# Mutating an antibody Fv against Rpo11

The target was archaeal DNA-directed RNA polymerase subunit Rpo11: MKINILERSDKEIYVEMDITDMTLLHPLVEVLIRDKTVDVAEYKIGHPELDKPVLHVKTKSGKPETAIKRASKNIIETFTDLKAGFEKEF

The starting Fv, numbered sequentially along each chain, was: VH: EVQLVESGGGLVQPGGSLRLSCAASGFTSTGGDTHWVRQSPGKGLEWVARIIVVFDSTRYADSVKGRFTISADTSKNTAYLQMNSLRAEDTAIYYCSRTAFEVGISLAYWGQGTLVTVSS VL: DIQMTQSPILLSASVGDRVTITCRASQDIDSDLAWYQQRTNGSPRLLIYSADRLLSGVPSRFSGSRSGTDFTLTISSLQPEDIADYYCQQAYLGRSTFGAGTKVEIK

Co-folded model of the target and the binder:
């Protein structure tokens, strides 16, 4: 997946993402808004046929990219746990 | 082919107004960024403003804040710079530019520029 | 705002010379620095991004480096087509600033 960092600072980032499946953005934002270091987490897409989604993260403490990495790891671990639970039953 | 084309430059008197356009073609995204950068005759580059279109998020250089407004029309993939209360020191070539994937915050795409002359 | 002190202002060199242009940032900007070329009557052209990454299509004689807040653009063997103005740009903190520029000419 390619990304385009539209803007970055100590506490704020805007990231455009070249993704084909936007269903993972909602869980990502949900994890980010529960993160104690995060002030703002949201995504938007303009024209659904033309535009790529843009993620906006603003932090109270730490860098926004660190919070995004932590949230992504959390999602991966959640699905890894789901897979392990299914493998036990079948 | 990716292209940015500025238009709307011209001669205007001090205190006047002018609207610049930056038309984008060949881009698959209209919700991203657009920047305006100007260059006075015989001088270097000066960043003026940027918009992150999907959030309508704007920032301005202090030299133009309160006088200039950046905006965008996503249906036309066009950004605008409304310039009010123009001064002689606003005389410059105005470029629009955008970032690109993998180069991020660096300005990968540039138009040819449009000349604005503010003169009595 | 972050100030970018670019030097030299004017650089005269012979074809084949190694040429070095420097920019110093007034504070830490990580590697969020770009180098641009502007030929006479041309638009700026991105050469280097993220301090040391060469843009695809830019000749390999161009390179960038970082040491703390000091950034360097190097042309390993100056060519006649490299006559241009060169600018650094910091893009950290959302309010971009450019260096004053370096005019490169052939002796």
């Amino acid at each position: 997946m390619k990304i385009n960092i539209l803007e970055r600072s100590d506490k704020e980032i805007y990231v455009e993402m070249d993704i084909t499946d936007m269903t993972l953005l909602h869980p990502l934002v949900e994890v980010l808004i529960r993160d104690k270091t995060v002030d703002v987490a949201e995504y938007k897409i303009g024209h659904p046929e033309l535009d790529k989604p843009v993620l906006h993260v603003k932090t109270k403490s730490g860098k926004p990219e660190t919070a995004i990495k932590r949230a992504s790891k959390n999602i991966i671990e959640t699905f890894t746990d789901l897979k392990a639970g299914f493998e036990k039953e079948f | 082919e990716v292209q940015l084309v500025e238009s709307g430059g011209g001669l205007v008197q001090p205190g006047g107004s002018l609207r610049l356009s930056c038309a984008a073609s060949g881009f698959t995204s209209t919700g991203g960024d657009t920047h305006w950068v100007r260059q006075s005759p015989g001088k270097g580059l000066e960043w003026v403003a940027r918009i992150i279109v999907v959030f309508d998020s704007t920032r301005y250089a202090d030299s133009v804040k309160g006088r200039f407004t950046i905006s965008a029309d996503t249906s036309k993939n066009t950004a605008y710079l409304q310039m009010n209360s123009l001064r002689a020191e606003d005389t410059a070539i105005y470029y629009c530019s955008r970032t690109a994937f993998e180069v991020g915050i660096s300005l990968a795409y540039w138009g040819q520029g449009t000349l604005v002359t503010v003169s009595s | 705002d972050i100030q970018m002190t670019q030097s030299p202002i004017l650089l005269s060199a012979s074809v084949g010379d190694r040429v070095t242009i420097t920019c110093r940032a007034s504070q830490d900007i990580d590697s969020d620095l770009a180098w641009y070329q502007q030929r006479t009557n041309g638009s700026p052209r991105l050469l280097i991004y993220s301090a040391d990454r060469l843009l695809s299509g830019v000749p390999s004689r161009f390179s960038g480096s970082r040491s703390g807040t000091d950034f360097t653009l190097t042309i390993s063997s100056l060519q006649p087509e490299d006559i241009a103005d060169y600018y650094c740009q910091q893009a950290y903190l959302g309010r971009s600033t450019f260096g004053a520029g370096t005019k490169v000419e052939i002796k």

None of these antibodies was made or assayed, and all structures and binding effects were computed predictions.

## Trial 1: heavy-chain threonine 99 to asparagine and isoleucine 105 to phenylalanine

The pair was predicted to be tolerated, and the starting design remained the reference. Heavy-chain position 99 lost its hydrogen bond to target Asn4, and position 105 lost its backbone pairing with target Ile5. A new backbone bond from heavy-chain Gly104 to target Asn4 may have compensated.

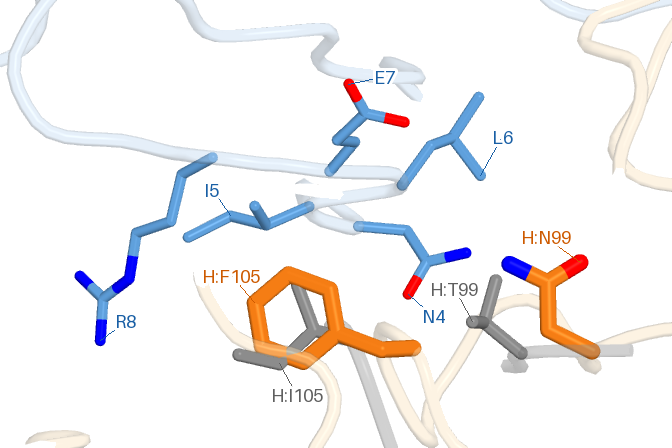
Heavy-chain threonine 99 to asparagine and isoleucine 105 to phenylalanine, with old side chains gray, new ones orange and target Asn4 through Arg8 blue. The close-ups each come from a single predicted structure, whose polar contacts are dashed; the discussion ignores those that don't recur across predictions.

## Trial 2: heavy-chain isoleucine 52 to valine, arginine 59 to histidine and glycine 104 to leucine

Predicted affinity fell, and the mutations were dropped. The variant could not be placed reliably. In the reference, heavy-chain Ile52 lay against target Leu6 and Tyr14, while heavy-chain Arg59 formed salt bridges with target Glu7 and Glu12, which a shorter, mostly neutral histidine would probably not keep.

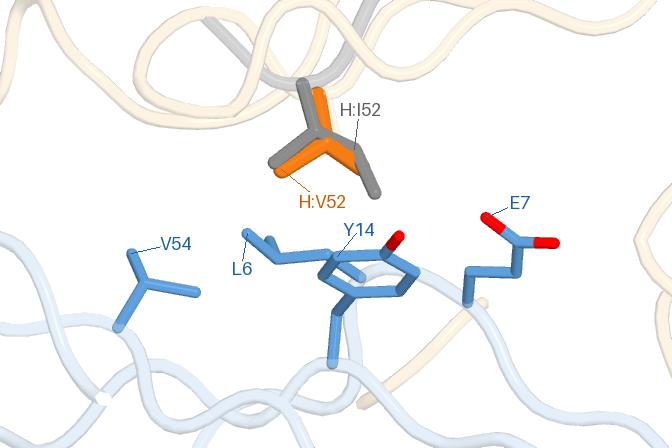
Heavy-chain isoleucine 52 to valine, near target Leu6 and Tyr14.

## Trial 3: heavy-chain aspartate 33 to glycine and phenylalanine 55 to glycine

This variant came out far behind in the prediction and was discarded. Its binding geometry was uncertain. Heavy-chain Asp33 had touched target Leu6, and heavy-chain Phe55 had nestled among target Tyr14, Glu42, Tyr43, Lys44, Val54 and His56. Glycines would remove that packing and might also loosen both loops.

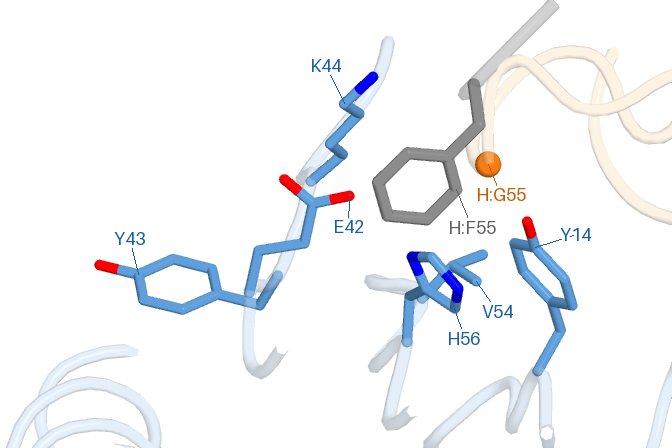
Heavy-chain phenylalanine 55 to glycine, with target Tyr14, Lys44 and His56.

## Trial 4: heavy-chain glycine 32 to isoleucine and arginine 59 to tryptophan; light-chain tyrosine 92 to arginine

The mutations were predicted to be severely damaging, so the reference stood. No dependable structure emerged. Tryptophan could not replace the salt bridges of heavy-chain Arg59, and the contact between light-chain Tyr92 and target Asp10 may also have been missed.

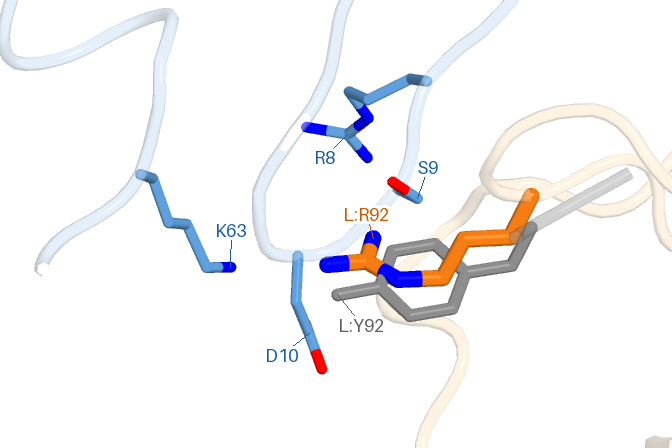
Light-chain tyrosine 92 to arginine, overlaid on the earlier pose beside target Arg8 and Asp10.

## Trial 5: heavy-chain threonine 30 to glutamine, glycine 32 to arginine and arginine 50 to glutamine; light-chain tyrosine 92 to phenylalanine

Predicted affinity held roughly level, leaving the reference unchanged. Heavy-chain Arg32 gained a salt bridge to target Glu16, but Gln30 lost the hydrogen bonds to target Asp51, and Gln50 exchanged the salt bridge with target Glu7 for a bond to the target Leu6 backbone. Light-chain position 92 shifted from target Asp10 to Arg8. Gains and losses apparently cancelled.

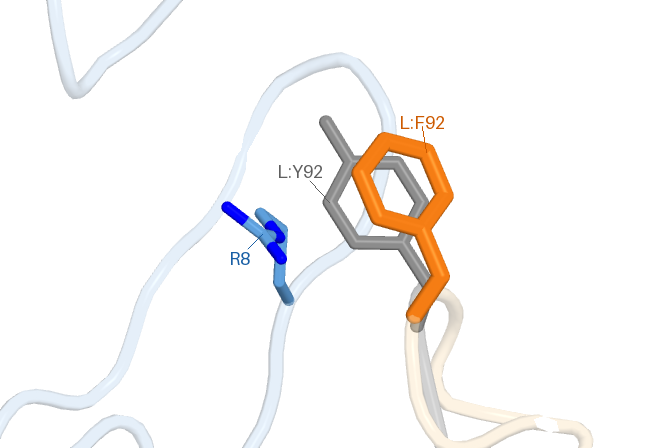
Light-chain tyrosine 92 to phenylalanine beside target Arg8, with the old binder overlaid on the new pose.

## Trial 6: heavy-chain threonine 99 to glutamine and glycine 104 to asparagine; light-chain aspartate 30 to leucine

Predicted affinity rose sharply, and this variant became the reference. In CDR-H3, heavy-chain Gln99 kept the hydrogen bond to target Asn4 and also reached target Leu6, packing against it and bonding to its backbone. Where glycine had only grazed the target, heavy-chain Asn104 bonded to target Asn4 and Ile5. Amide side chains plausibly suited the available backbone groups of this strand.

Light-chain Leu30 replaced a salt bridge to target Arg8 with packing, which light-chain Tyr92 joined. The three contributions could not be separated.

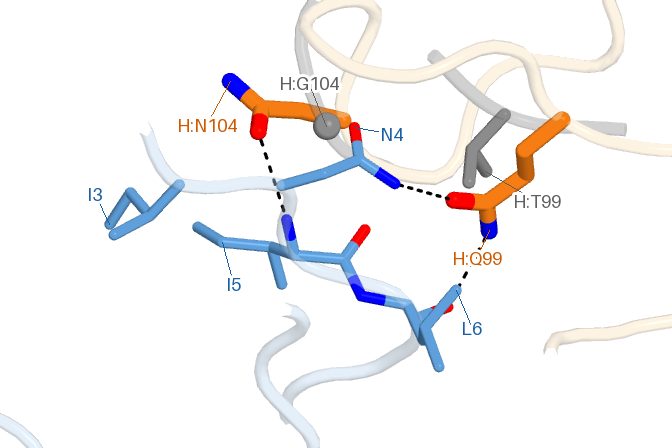
Heavy-chain threonine 99 to glutamine and glycine 104 to asparagine, along target Ile3 through Leu6.

## Trial 7: heavy-chain glutamine 99 to arginine, glutamate 102 to glutamine and isoleucine 105 to serine; light-chain tyrosine 92 to tryptophan

By the model, this variant was far less likely to bind, and it was set aside. Heavy-chain Arg99 lost the bond to target Asn4, Gln102 the salt bridge to target Lys2, and Ser105 the packing against target Ile5. Light-chain Trp92 lacked the contacts with target Asp10. These losses may have added up.

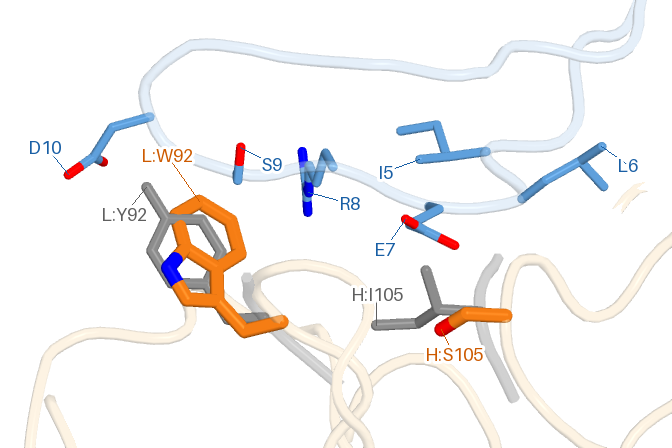
Light-chain tyrosine 92 to tryptophan and heavy-chain isoleucine 105 to serine, along target Ile5 through Asp10.

## Trial 8: heavy-chain isoleucine 52 to valine and asparagine 104 to tyrosine; light-chain tyrosine 92 to arginine and glycine 94 to aspartate

The set was predicted to destabilize the complex greatly and was not kept. Without a trustworthy structure, the cause stayed speculative. Heavy-chain Tyr104 lacked the amide that had bonded to target Ile5, and light-chain Arg92 and Asp94 might have met like charges at target Arg8 and Glu7, respectively.

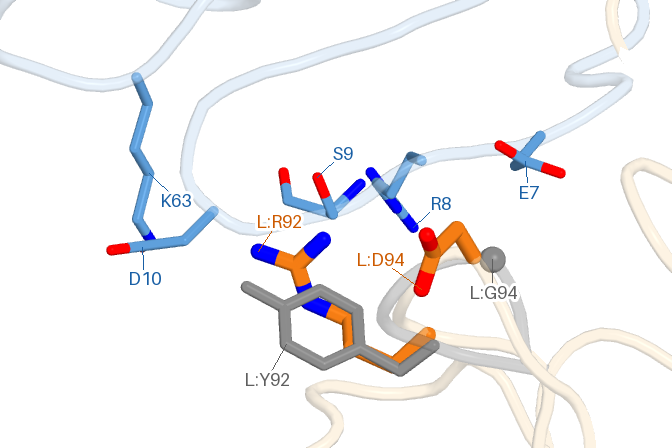
Light-chain tyrosine 92 to arginine and glycine 94 to aspartate, overlaid on the earlier pose near target Glu7 through Asp10.

## Trial 9: heavy-chain glycine 31 to glutamate and aspartate 33 to valine

These CDR-H1 mutations were predicted to be advantageous and entered the reference. Heavy-chain Glu31 retained the backbone bond to target Asp51 and added packing against target Gly46 and Asp51, despite bringing two negative charges close. Heavy-chain Val33 touched target Leu6 as aspartate had, but was probably a better partner for that nonpolar side chain. Either mutation could have supplied the gain.

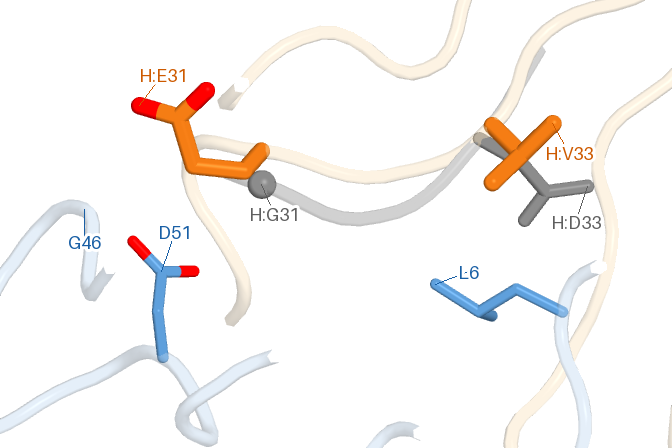
Heavy-chain glycine 31 to glutamate and aspartate 33 to valine, with target Leu6, Gly46 and Asp51.

## Trial 10: heavy-chain isoleucine 52 to phenylalanine, phenylalanine 55 to threonine and glutamine 99 to isoleucine

Predicted affinity fell steeply, and the reference was retained. Heavy-chain Thr55 reached only target Tyr14 out of the broad patch the ring had covered, and heavy-chain Ile99 lost the bond to the target Leu6 backbone. New packing by heavy-chain Phe52 against target Leu6 and Glu7 apparently could not compensate.

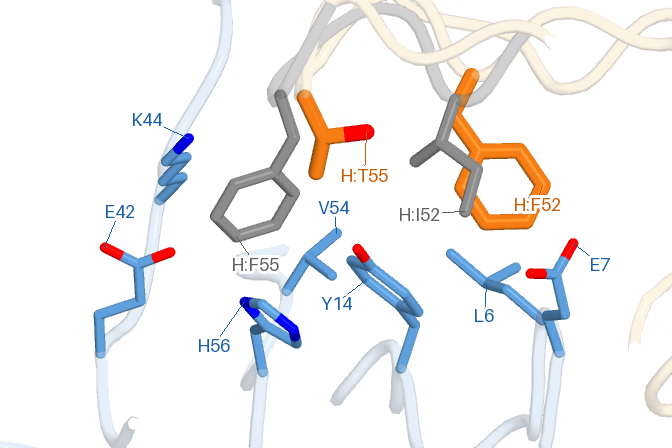
Heavy-chain phenylalanine 55 to threonine and isoleucine 52 to phenylalanine, near target Leu6, Tyr14 and His56.

## Trial 11: heavy-chain serine 29 to threonine and glutamate 102 to arginine

The pair came out behind in the prediction and was dropped. Heavy-chain Thr29 lost serine's hydrogen bond to target Asp51. Heavy-chain Glu102 had only brushed target Asn4 in this reference. Arginine added a backbone bond there but lay against target Lys2, where charge repulsion was plausible.

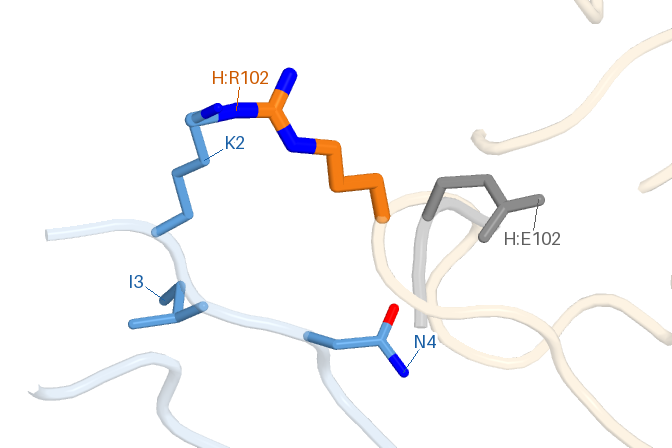
Heavy-chain glutamate 102 to arginine, beside target Lys2, Ile3 and Asn4.

## Trial 12: heavy-chain valine 33 to methionine; light-chain aspartate 32 to glutamine and tyrosine 92 to glutamine

Binding became much less likely, by the model, so nothing was carried forward. Heavy-chain Met33 still touched target Leu6. However, target Arg8 lost both its salt bridge with light-chain position 32 and its packing with position 92, a plausible cost. Heavy-chain Arg59 also lost its salt bridge to target Glu7.

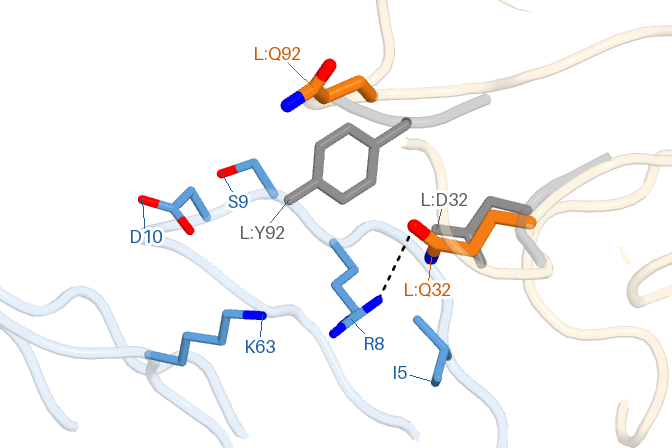
Light-chain aspartate 32 and tyrosine 92 to glutamine, around target Arg8 and Ser9.

## Trial 13: heavy-chain arginine 50 to histidine

This single mutation was predicted to stabilize the complex and joined the reference. In CDR-H2, heavy-chain His50 replaced a salt bridge to target Glu7 with a hydrogen bond and packing. Heavy-chain Arg59 also settled against that glutamate, and light-chain Gly94 gained a backbone pairing with target Arg8. The compact ring may have allowed a closer fit.

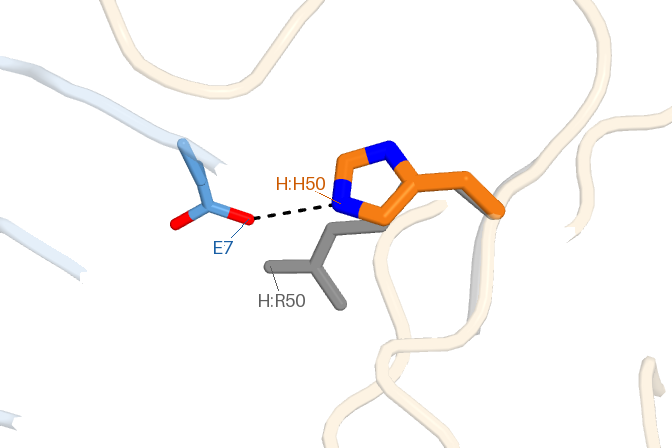
Heavy-chain arginine 50 to histidine, beside target Glu7.

## Trial 14: heavy-chain glutamate 102 to glycine

The mutation was predicted to be tolerated but did not change the reference. A glancing contact with target Asn4 became a backbone hydrogen bond. The result suggested that the glutamate side chain was dispensable in this design.

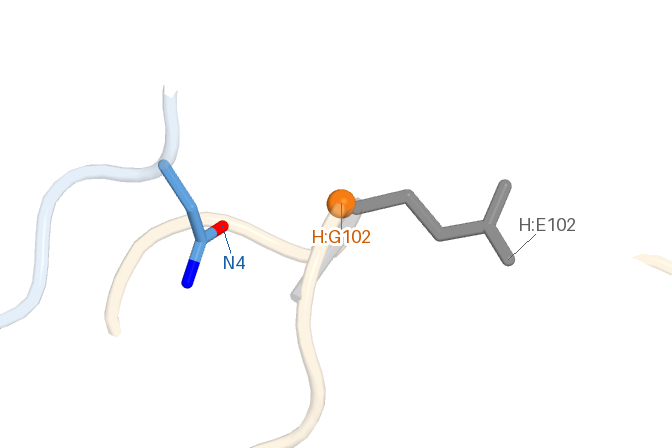
Heavy-chain glutamate 102 to glycine, beside target Asn4.

## Trial 15: heavy-chain isoleucine 105 to arginine; light-chain leucine 30 to alanine and aspartate 32 to asparagine

Together these were predicted to be highly damaging and were discarded. Heavy-chain Arg105 kept the backbone pairing with target Ile5 and touched more of the strand. Light-chain Ala30 and Asn32, however, gave up the packing and salt bridge at target Arg8, again suggesting that this arginine mattered. Heavy-chain bonds to target Glu12 and Leu6 also disappeared.

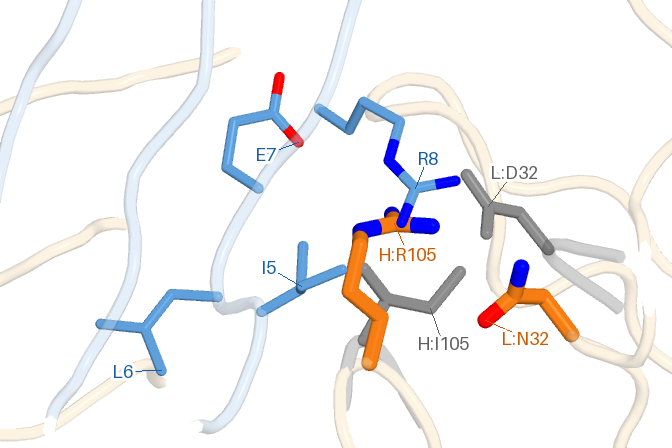
Heavy-chain isoleucine 105 to arginine and light-chain aspartate 32 to asparagine, along target Ile5 through Arg8.

## Trial 16: heavy-chain glutamate 31 to asparagine, glutamine 99 to serine and asparagine 104 to glycine

A large fall in predicted affinity left the reference in place. Heavy-chain Asn31 traded contact with target Gly46 for a bond to the target Lys52 backbone. Heavy-chain Ser99 and Gly104 lost the bonds to the backbone of target Leu6 and Ile5, consistent with a role for the two amides they replaced.

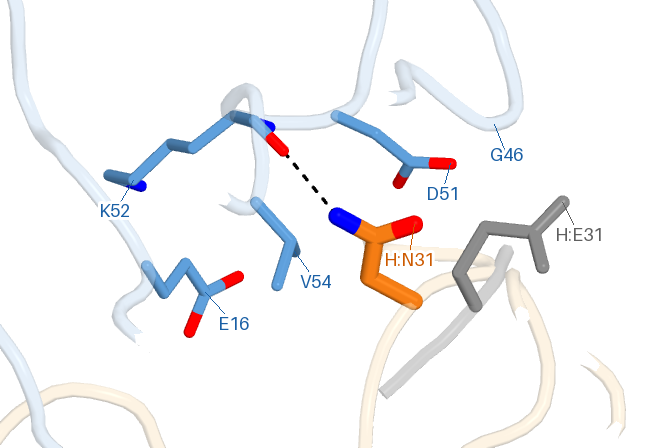
Heavy-chain glutamate 31 to asparagine, near target Gly46, Asp51 and Lys52.

## Trial 17: heavy-chain histidine 50 to arginine, valine 53 to threonine and isoleucine 105 to asparagine; light-chain leucine 93 to glycine

The variant came out ahead in the prediction and became the reference. Heavy-chain Arg50 recovered its salt bridge to target Glu7, while position 53 still made no lasting contact. Heavy-chain Asn105 and light-chain Gly93 kept their backbone pairings but shed packing against target Ile5 and Ser9, respectively. The contacts did not explain the gain, particularly as histidine alone had earlier been favored over arginine.

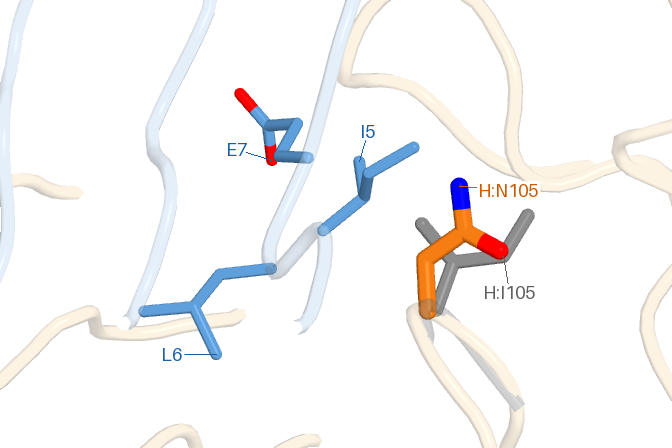
Heavy-chain isoleucine 105 to asparagine, along target Ile5, Leu6 and Glu7.

## Trial 18: heavy-chain serine 29 to glutamate and phenylalanine 101 to tyrosine; light-chain isoleucine 29 to valine

Predicted affinity was essentially unchanged, and the reference stayed. Heavy-chain Tyr101 preserved most of the ring's packing and added hydrogen bonds to target Lys2, Asn4 and Asp18, perhaps offset by the cost of removing water from its hydroxyl. Position 29 remained peripheral in both chains.

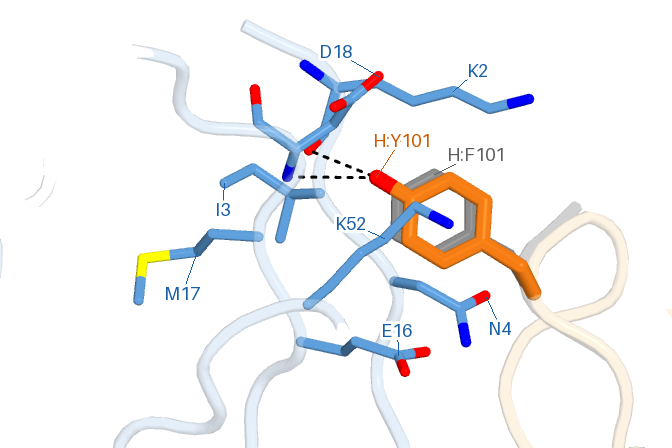
Heavy-chain phenylalanine 101 to tyrosine, among target Lys2, Glu16, Asp18 and Lys52.

## The final design and what the predictions favored

The best design came from trial 17 and finished far ahead of the start in predicted affinity, with a confidently modelled interface: VH: EVQLVESGGGLVQPGGSLRLSCAASGFTSTEGVTHWVRQSPGKGLEWVARIITVFDSTRYADSVKGRFTISADTSKNTAYLQMNSLRAEDTAIYYCSRQAFEVNNSLAYWGQGTLVTVSS VL: DIQMTQSPILLSASVGDRVTITCRASQDILSDLAWYQQRTNGSPRLLIYSADRLLSGVPSRFSGSRSGTDFTLTISSLQPEDIADYYCQQAYGGRSTFGAGTKVEIK

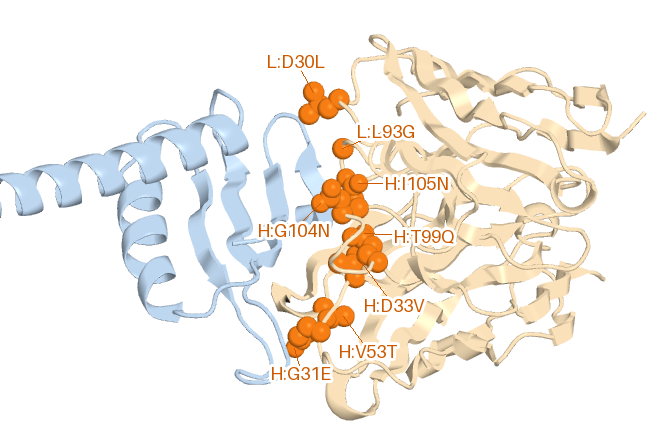
The final complex, with the target pale blue, the binder pale orange and side chains that differ from the start as orange spheres.

The predictions favored hydrogen bonds along the target strand from Asn4 to Arg8. Heavy-chain Gln99 and Asn104 supplied amides, while heavy-chain position 105 and light-chain position 93 paired through their backbones and did not require hydrophobic side chains.

They also favored aromatic rings at heavy-chain positions 55 and 101, each covering a broad patch, and the heavy-chain pair Glu31 and Val33 against target Asp51 and Leu6. Target Glu7 and Glu12 were best met by heavy-chain Arg59, with arginine or histidine at position 50. Around target Arg8, the preferred light-chain combination was nonpolar Leu30, acidic Asp32 and aromatic Tyr92.

Changes to avoid, by the model, included shrinking heavy-chain Phe55, replacing heavy-chain Arg59, Gln99 or Asn104, neutralizing light-chain Asp32, and placing arginine near target Lys2 or at light-chain position 92. Each was tried only alongside other mutations, so these cautions remained inferences.